The target is a phosphoesterase from an unclassified Lactobacillus, and the sequence used here may be a single domain of that protein. The site lay across several of its loops and strands and the edge of a helix, where an 83-residue minibinder met it mainly through two helices.

Target sequence: MRILICSDAHGDEAILLDKLNKYPDFDHYFYLGDSELMENNLIFDKFVAVLGNMDYGDFPETVDLKDRGINFFLTHGHLFEVNRNLENLRAEAKKVGADVICFGHTHLLTVQEIDQQLIINPGSISQPRNFIQEKGTYVILEITDTTYQVFCYNRADQLLELPQNPLIFERTK

Starting binder: QFKAILEFYNFHYKKFYELYKTLPENPENYEKYKEIAEQIETYLSQMQEPEFKEIRKKYEKLLEQFRERIRELEEEEERERRQ

Here is the predicted structure of the unmutated complex.
Amino acid sequence: MRILICSDAHGDEAILLDKLNKYPDFDHYFYLGDSELMENNLIFDKFVAVLGNMDYGDFPETVDLKDRGINFFLTHGHLFEVNRNLENLRAEAKKVGADVICFGHTHLLTVQEIDQQLIINPGSISQPRNFIQEKGTYVILEITDTTYQVFCYNRADQLLELPQNPLIFERTK
Amino acid sequence: QFKAILEFYNFHYKKFYELYKTLPENPENYEKYKEIAEQIETYLSQMQEPEFKEIRKKYEKLLEQFRERIRELEEEEERERRQ
Repeated sequence: MRILICSDAHGDEAILLDKLNKYPDFDHYFYLGDSELMENNLIFDKFVAVLGNMDYGDFPETVDLKDRGINFFLTHGHLFEVNRNLENLRAEAKKVGADVICFGHTHLLTVQEIDQQLIINPGSISQPRNFIQEKGTYVILEITDTTYQVFCYNRADQLLELPQNPLIFERTK
Repeated sequence: QFKAILEFYNFHYKKFYELYKTLPENPENYEKYKEIAEQIETYLSQMQEPEFKEIRKKYEKLLEQFRERIRELEEEEERERRQ
């Protein structure tokens, strides 16, 4: 199973379309908010999108998605105070039995695993906050029978120079 | 698993530390210092588990170093306004 994860494009429709064209045969396409595009934009025929704090469109605040026994919880994160810590986000995801939590808002690439929850923020594809990702970022999640593999890219489609990329996590279910 | 996560945060720590060493402490960089401090705070907030104790100490020290420079720049701006 392969999943494209993007967030926080802030009006950059072209970069989102570019990634859809580059990865046409993925199982899922997640967009974690703050597109500042209308919900009737054709990219949202592919992207499952959530409402960000800068969005005025009719997007859901959260999405629960299940595929092949894996539960995904999608949200922008602004409703759960993710700038302060991840406690409220994790608690909400636990209520729905999420295995994989995807969020945005902070514009900071985040990959964590806590209490069998894989937590991913793809960063901003358009407006990264830290100076170590001078280009925007996105994530490809590859799920095998035994692993989660988290590939972190810059918007120019180069793997980030992390000590481990992809980051590899063993599945417990 | 935890080792990969720890390496992720250590990698970012090193990048923030290089910015601390290389970014000139002058008024032009005041907003940059504030943005970096906010980023350090955000990553620090993600490391609540006891296993992060040592890396949290490194981030906390670096955050205080950035805050000191922010305070120094604010004090310099106030002195210039009084003149």

All structures and binding effects described here were computed, and none was measured.

At the start, binder helix 1 placed F8 against target L109, T110 and L162, and F11 against target E161, L162 and P163. Helix 2 set Q39, T42 and Y43 around target L108, while binder Q46 reached target L86 and T110. Each trial mutated the incumbent, meaning the best design so far, and was judged against it.

## Trial 1: F16V+T42V

With F16V+T42V, binding was expected to fall far below that of the incumbent. Binder F16 had no steady target contact, whereas V16 touched target F131. Valine at 42 kept the threonine's contacts with target T106 and L108. Elsewhere, binder F8 lost target T110, binder K32 lost target F131, and binder Q39 exchanged target N130 for F131.

The large F16 ring may have supported the binder's own fold, or the T42 hydroxyl may have mattered, but the pair could not separate these explanations. Neither mutation was kept.

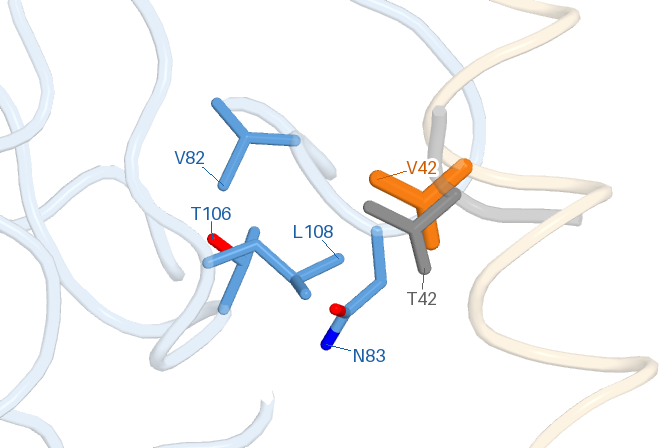
T42V beside target V82, N83, T106 and L108, with the old side chain in gray, the new one in orange and target residues in blue. In every panel, a dashed line is a polar contact in that particular model; some don't hold up in repeat predictions, and the text doesn't count them.

## Trial 2: F11I+E49M

F11I+E49M was predicted to weaken binding greatly. Binder F11 had covered target E161, L162 and P163, while E49, in a binder loop, had formed a salt bridge with target R90 and touched I114. The variant could not be placed reliably on the target, so its contacts were unknown. A flat ring and a charge had been removed together, and this trial alone could blame neither. The incumbent stayed.

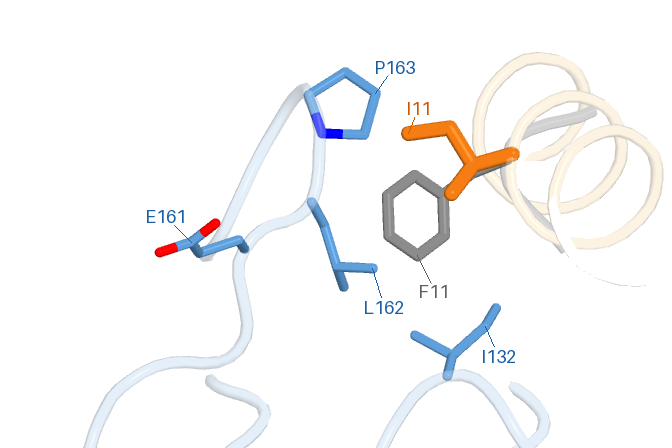
F11I with target I132, E161, L162 and P163.

## Trial 3: I36L

The I36L variant probably bound about as well as the incumbent, according to the prediction. Both side chains rested against target F131 from binder helix 2. These isomers offer similar hydrophobic surface, and the contact seemed indifferent to where the side chain branched. I36 was retained.

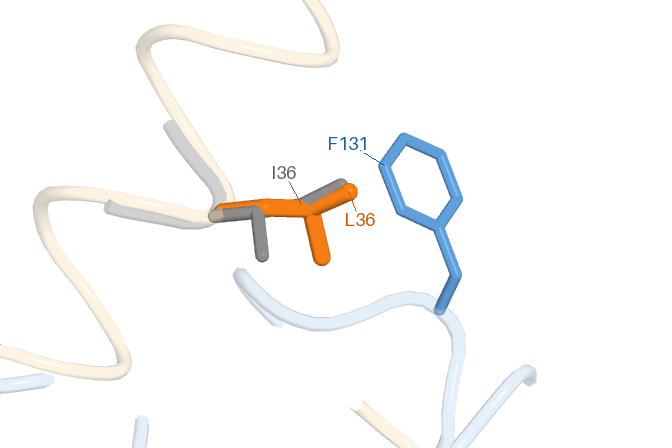
I36L next to target F131.

## Trial 4: F11R

The F11R variant was computed to bind far worse. No dependable bound arrangement emerged to compare with the phenylalanine's packing on target E161, L162 and P163. As a single mutation, this showed that position 11 mattered in itself. Arginine might look like a partner for target E161, but the neighboring leucine and proline are nonpolar and plausibly suited a ring better than a flexible, charged chain. The mutation was dropped.

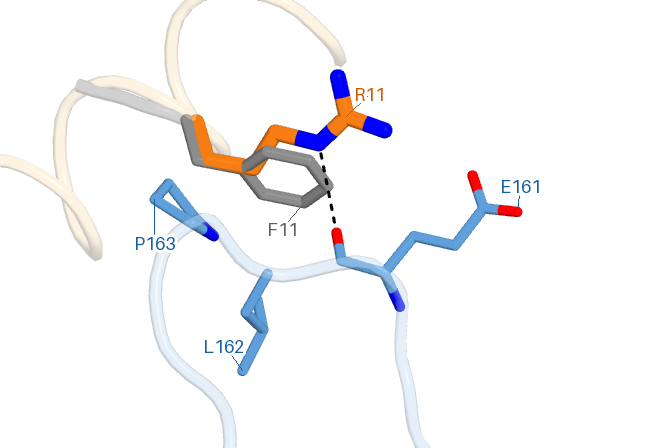
F11R with target E161, L162 and P163.

## Trial 5: E7A+E49K

The binder bearing E7A+E49K was predicted to hold the target about as well as the incumbent. On helix 1, alanine preserved the contact of E7 with target P163. Lysine at 49 gave up the salt bridge to target R90 and only grazed E113 and I114. That a charge reversal was tolerated suggested the bridge contributed little, as is common for ion pairs exposed to water, although compensation by E7A remained possible. Neither mutation was adopted.

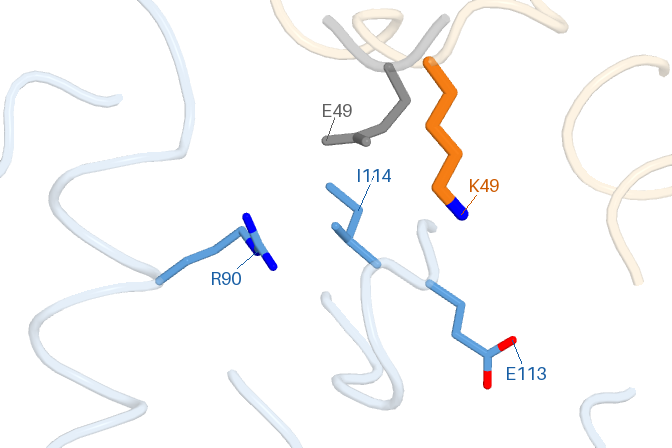
E49K with target R90, E113 and I114.

## Trial 6: F11M

Once F11M was introduced, predicted binding dropped steeply. Methionine still reached target L162 and P163 but no longer E161, and a new contact between binder F52 and target I114 did not make up the difference. Hydrophobicity alone therefore seemed insufficient at position 11, where a broad, rigid ring may cover the target loop better. F11 stayed.

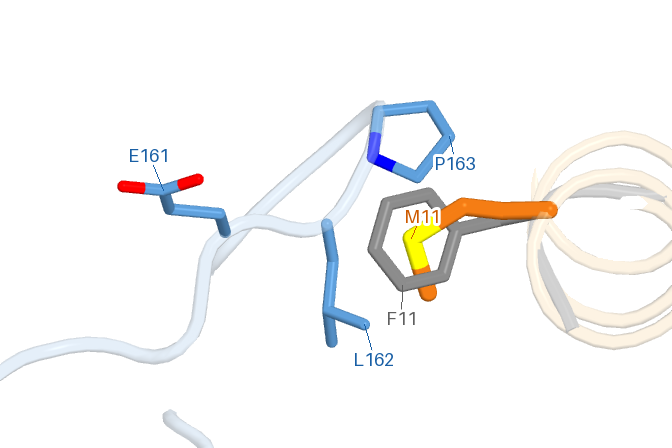
F11M alongside target E161, L162 and P163.

## Trial 7: S45V+F52Y

S45V+F52Y had essentially no effect on modeled binding. On binder helix 2, S45 had hydrogen-bonded to the backbone of target R84 and touched N85; valine lay against both but lacked the hydroxyl for that bond. In the binder loop, tyrosine turned the faint contact of F52 with target Q112 into a hydrogen bond. The changes may have offset each other, or both may have been minor. The incumbent was unchanged.

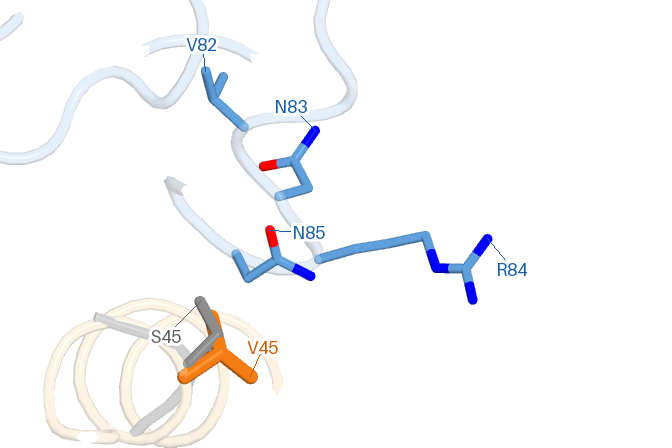
S45V beside target V82, N83, R84 and N85.

## Trial 8: K15A+F52W

The K15A+F52W variant probably bound worse, by the computed comparison. Alanine on helix 1 still touched target I132, as K15 had, and tryptophan at 52 merely brushed target Q112, like the phenylalanine before it. Binder K32 lost its contact with target F131. These small differences did not clearly explain the decline, and the pair was discarded.

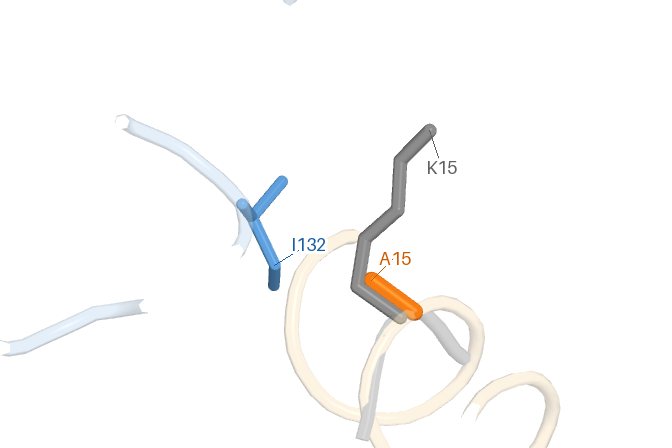
K15A next to target I132.

## Trial 9: F8A

The F8A variant was predicted to bind much more weakly. Binder F8 had nestled among target L109, T110 and L162, bridging segments far apart in sequence. With only a methyl group there, the binder had no trustworthy placement on the target. The ring most likely served as a hydrophobic anchor, and it was retained.

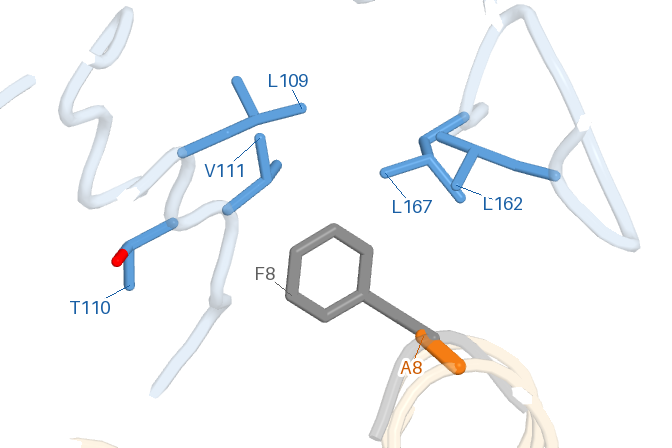
F8A among target L109, T110, V111, L162 and L167.

## Trial 10: Q46Y

The binder bearing Q46Y was expected to stick to the target better than the incumbent. On helix 2, glutamine had contacted target L86 and T110 and hydrogen-bonded to T110. Tyrosine gave up that bond but kept the packing, extended it to target N85 and F103, and formed a hydrogen bond with the backbone of target V82. The bond from its own backbone to target Q112 persisted.

The ring appeared to fill a partly nonpolar recess while offering a polar tip to the target's main chain. Predicted binding improved even though binder Y9, T42 and E49 lost packing with target Q112, T106 and I114, respectively. The Q46Y design became the incumbent.

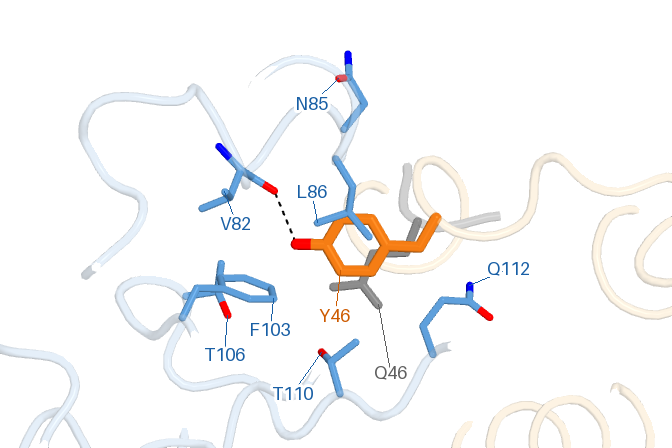
Q46Y with target V82, N85, L86, F103, T106, T110 and Q112.

## Trial 11: F11N+Y43F

With F11N+Y43F added, binding was expected to decrease sharply relative to the new incumbent. The small, polar asparagine kept target P163 but lost E161 and L162. Phenylalanine at 43 remained against target L108 but could not make the tyrosine's hydrogen bond to the backbone of target L109. Earlier results made position 11 a likely contributor, while the cost of losing the hydroxyl was not isolated. Both mutations were rejected.

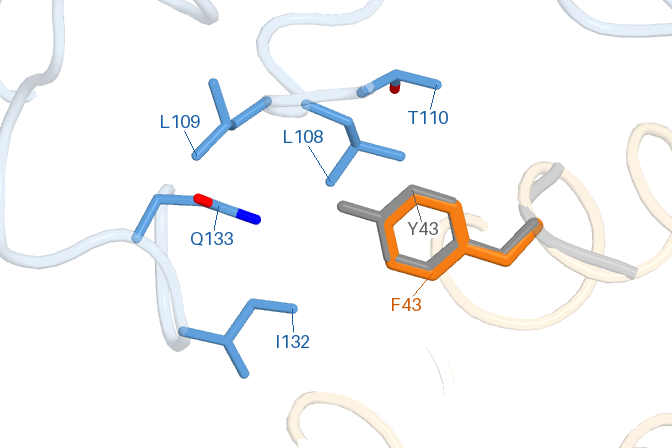
Y43F with target L108, L109, T110, I132 and Q133.

## Trial 12: F11W+Q39A

F11W+Q39A improved predicted binding. Tryptophan preserved the packing on target E161, L162 and P163 and added a hydrogen bond to the E161 backbone. In the incumbent, binder Q39 had touched target L108, R129 and N130 and hydrogen-bonded to the R129 backbone; alanine kept only L108.

An indole provides both an aromatic face and an NH donor, which would fit the poor showing of the nonaromatic residues at 11. However, Q39A was never tried alone, so the gain belonged to the pair. Both mutations joined Q46Y in the incumbent.

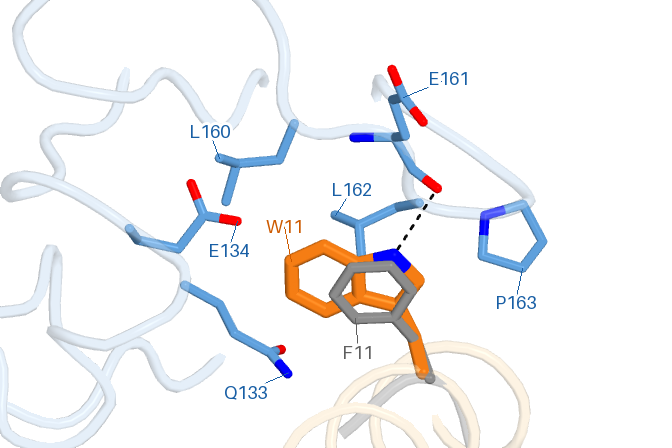
F11W with target Q133, E134, L160, E161, L162 and P163.

## Trial 13: I5S+E49Q

The I5S+E49Q variant was modeled as probably binding about equally well. On helix 1, I5 had lain against target Q112, E113 and F169; serine kept Q112 and hydrogen-bonded to the E113 backbone. Glutamine at 49 settled against target I114, which E49 by then scarcely reached.

Binder A4, F8 and Y9 gained packing with target F169, V111 and Q112, respectively. Meanwhile binder Q1 lost target F169, and binder E7 lost both target P163 and a hydrogen bond to Q164. The gains and losses may have balanced, and the incumbent stood.

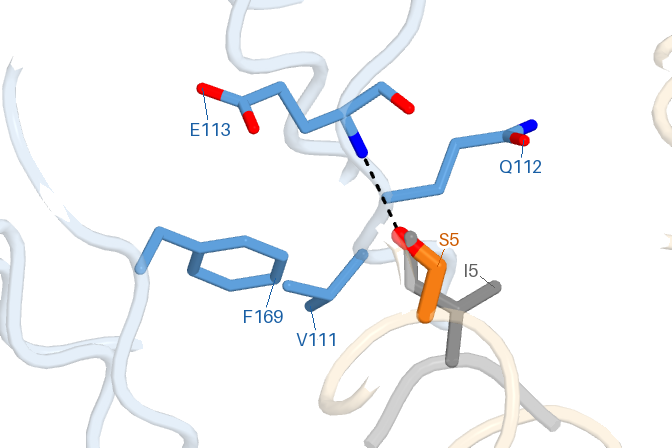
I5S beside target V111, Q112, E113 and F169.

## Trial 14: E49Q

The E49Q variant was computed to bind about as well as the incumbent. Glutamate had skimmed target I114, and glutamine made similarly faint contacts with target Q112, E113 and I114, while binder F52 gained packing on Q112. Removing the charge alone made little apparent difference, consistent with a peripheral role for position 49. The mutation was not carried forward.

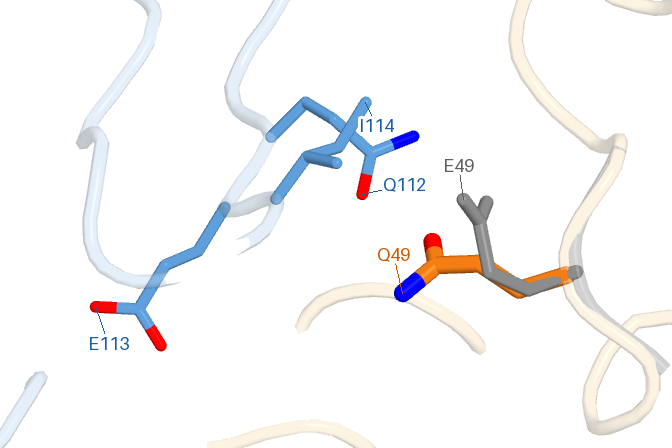
E49Q near target Q112, E113 and I114.

## Trial 15: E38N+E49D

The binder bearing E38N+E49D was predicted to hold on about as firmly as the incumbent. E38, on binder helix 2, had only marginal contact with target R129, as did binder E49 with target I114. Neither shorter replacement touched the target steadily, so there was presumably little to lose. The incumbent was kept.

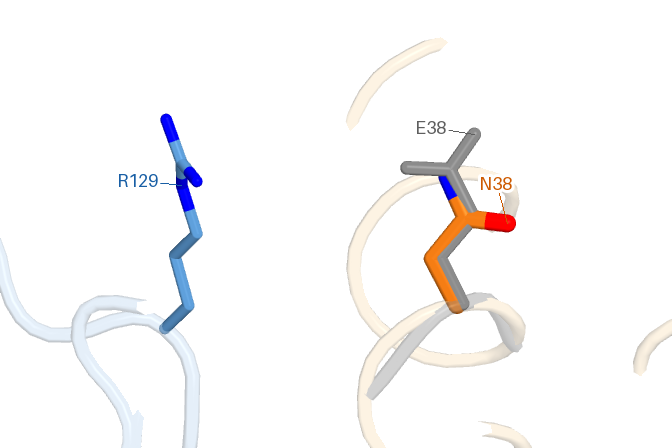
E38N near target R129.

## The resulting design and what the target favors

The best design carried F11W+Q39A+Q46Y. It was predicted to bind far better than the starting binder, and its interface was modeled with confidence.

Final binder: QFKAILEFYNWHYKKFYELYKTLPENPENYEKYKEIAEAIETYLSYMQEPEFKEIRKKYEKLLEQFRERIRELEEEEERERRQ

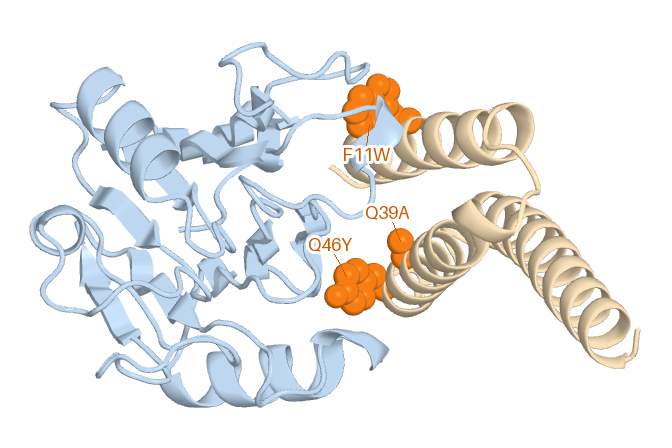
The final complex, with the target in pale blue, the binder in pale orange and the side chains that differ from the start as orange spheres.

The predictions favored aromatic side chains at the main points of contact. On binder helix 1, these were phenylalanine at 8, against target L109, T110, L162 and L167, and a ring at 11 over target E161 to P163. The best result there came from tryptophan, in company with alanine at 39. On helix 2, tyrosine was favored at 46, reaching target L86, F103 and the V82 backbone. Binder Y43, like W11 and Y46, combined ring packing with a hydrogen bond to the target backbone, although its separate contribution was untested.

The predictions argued against shrinking position 8 to alanine or putting a nonaromatic residue at 11, even a hydrophobic one. They also disfavored F16V+T42V and K15A+F52W as pairs. The substitutions tried at binder positions 5, 7, 36, 38 and 45, and most of those at 49, were tolerated without benefit. Overall, modeled binding depended much more on well-placed rings than on charges at the rim of the interface.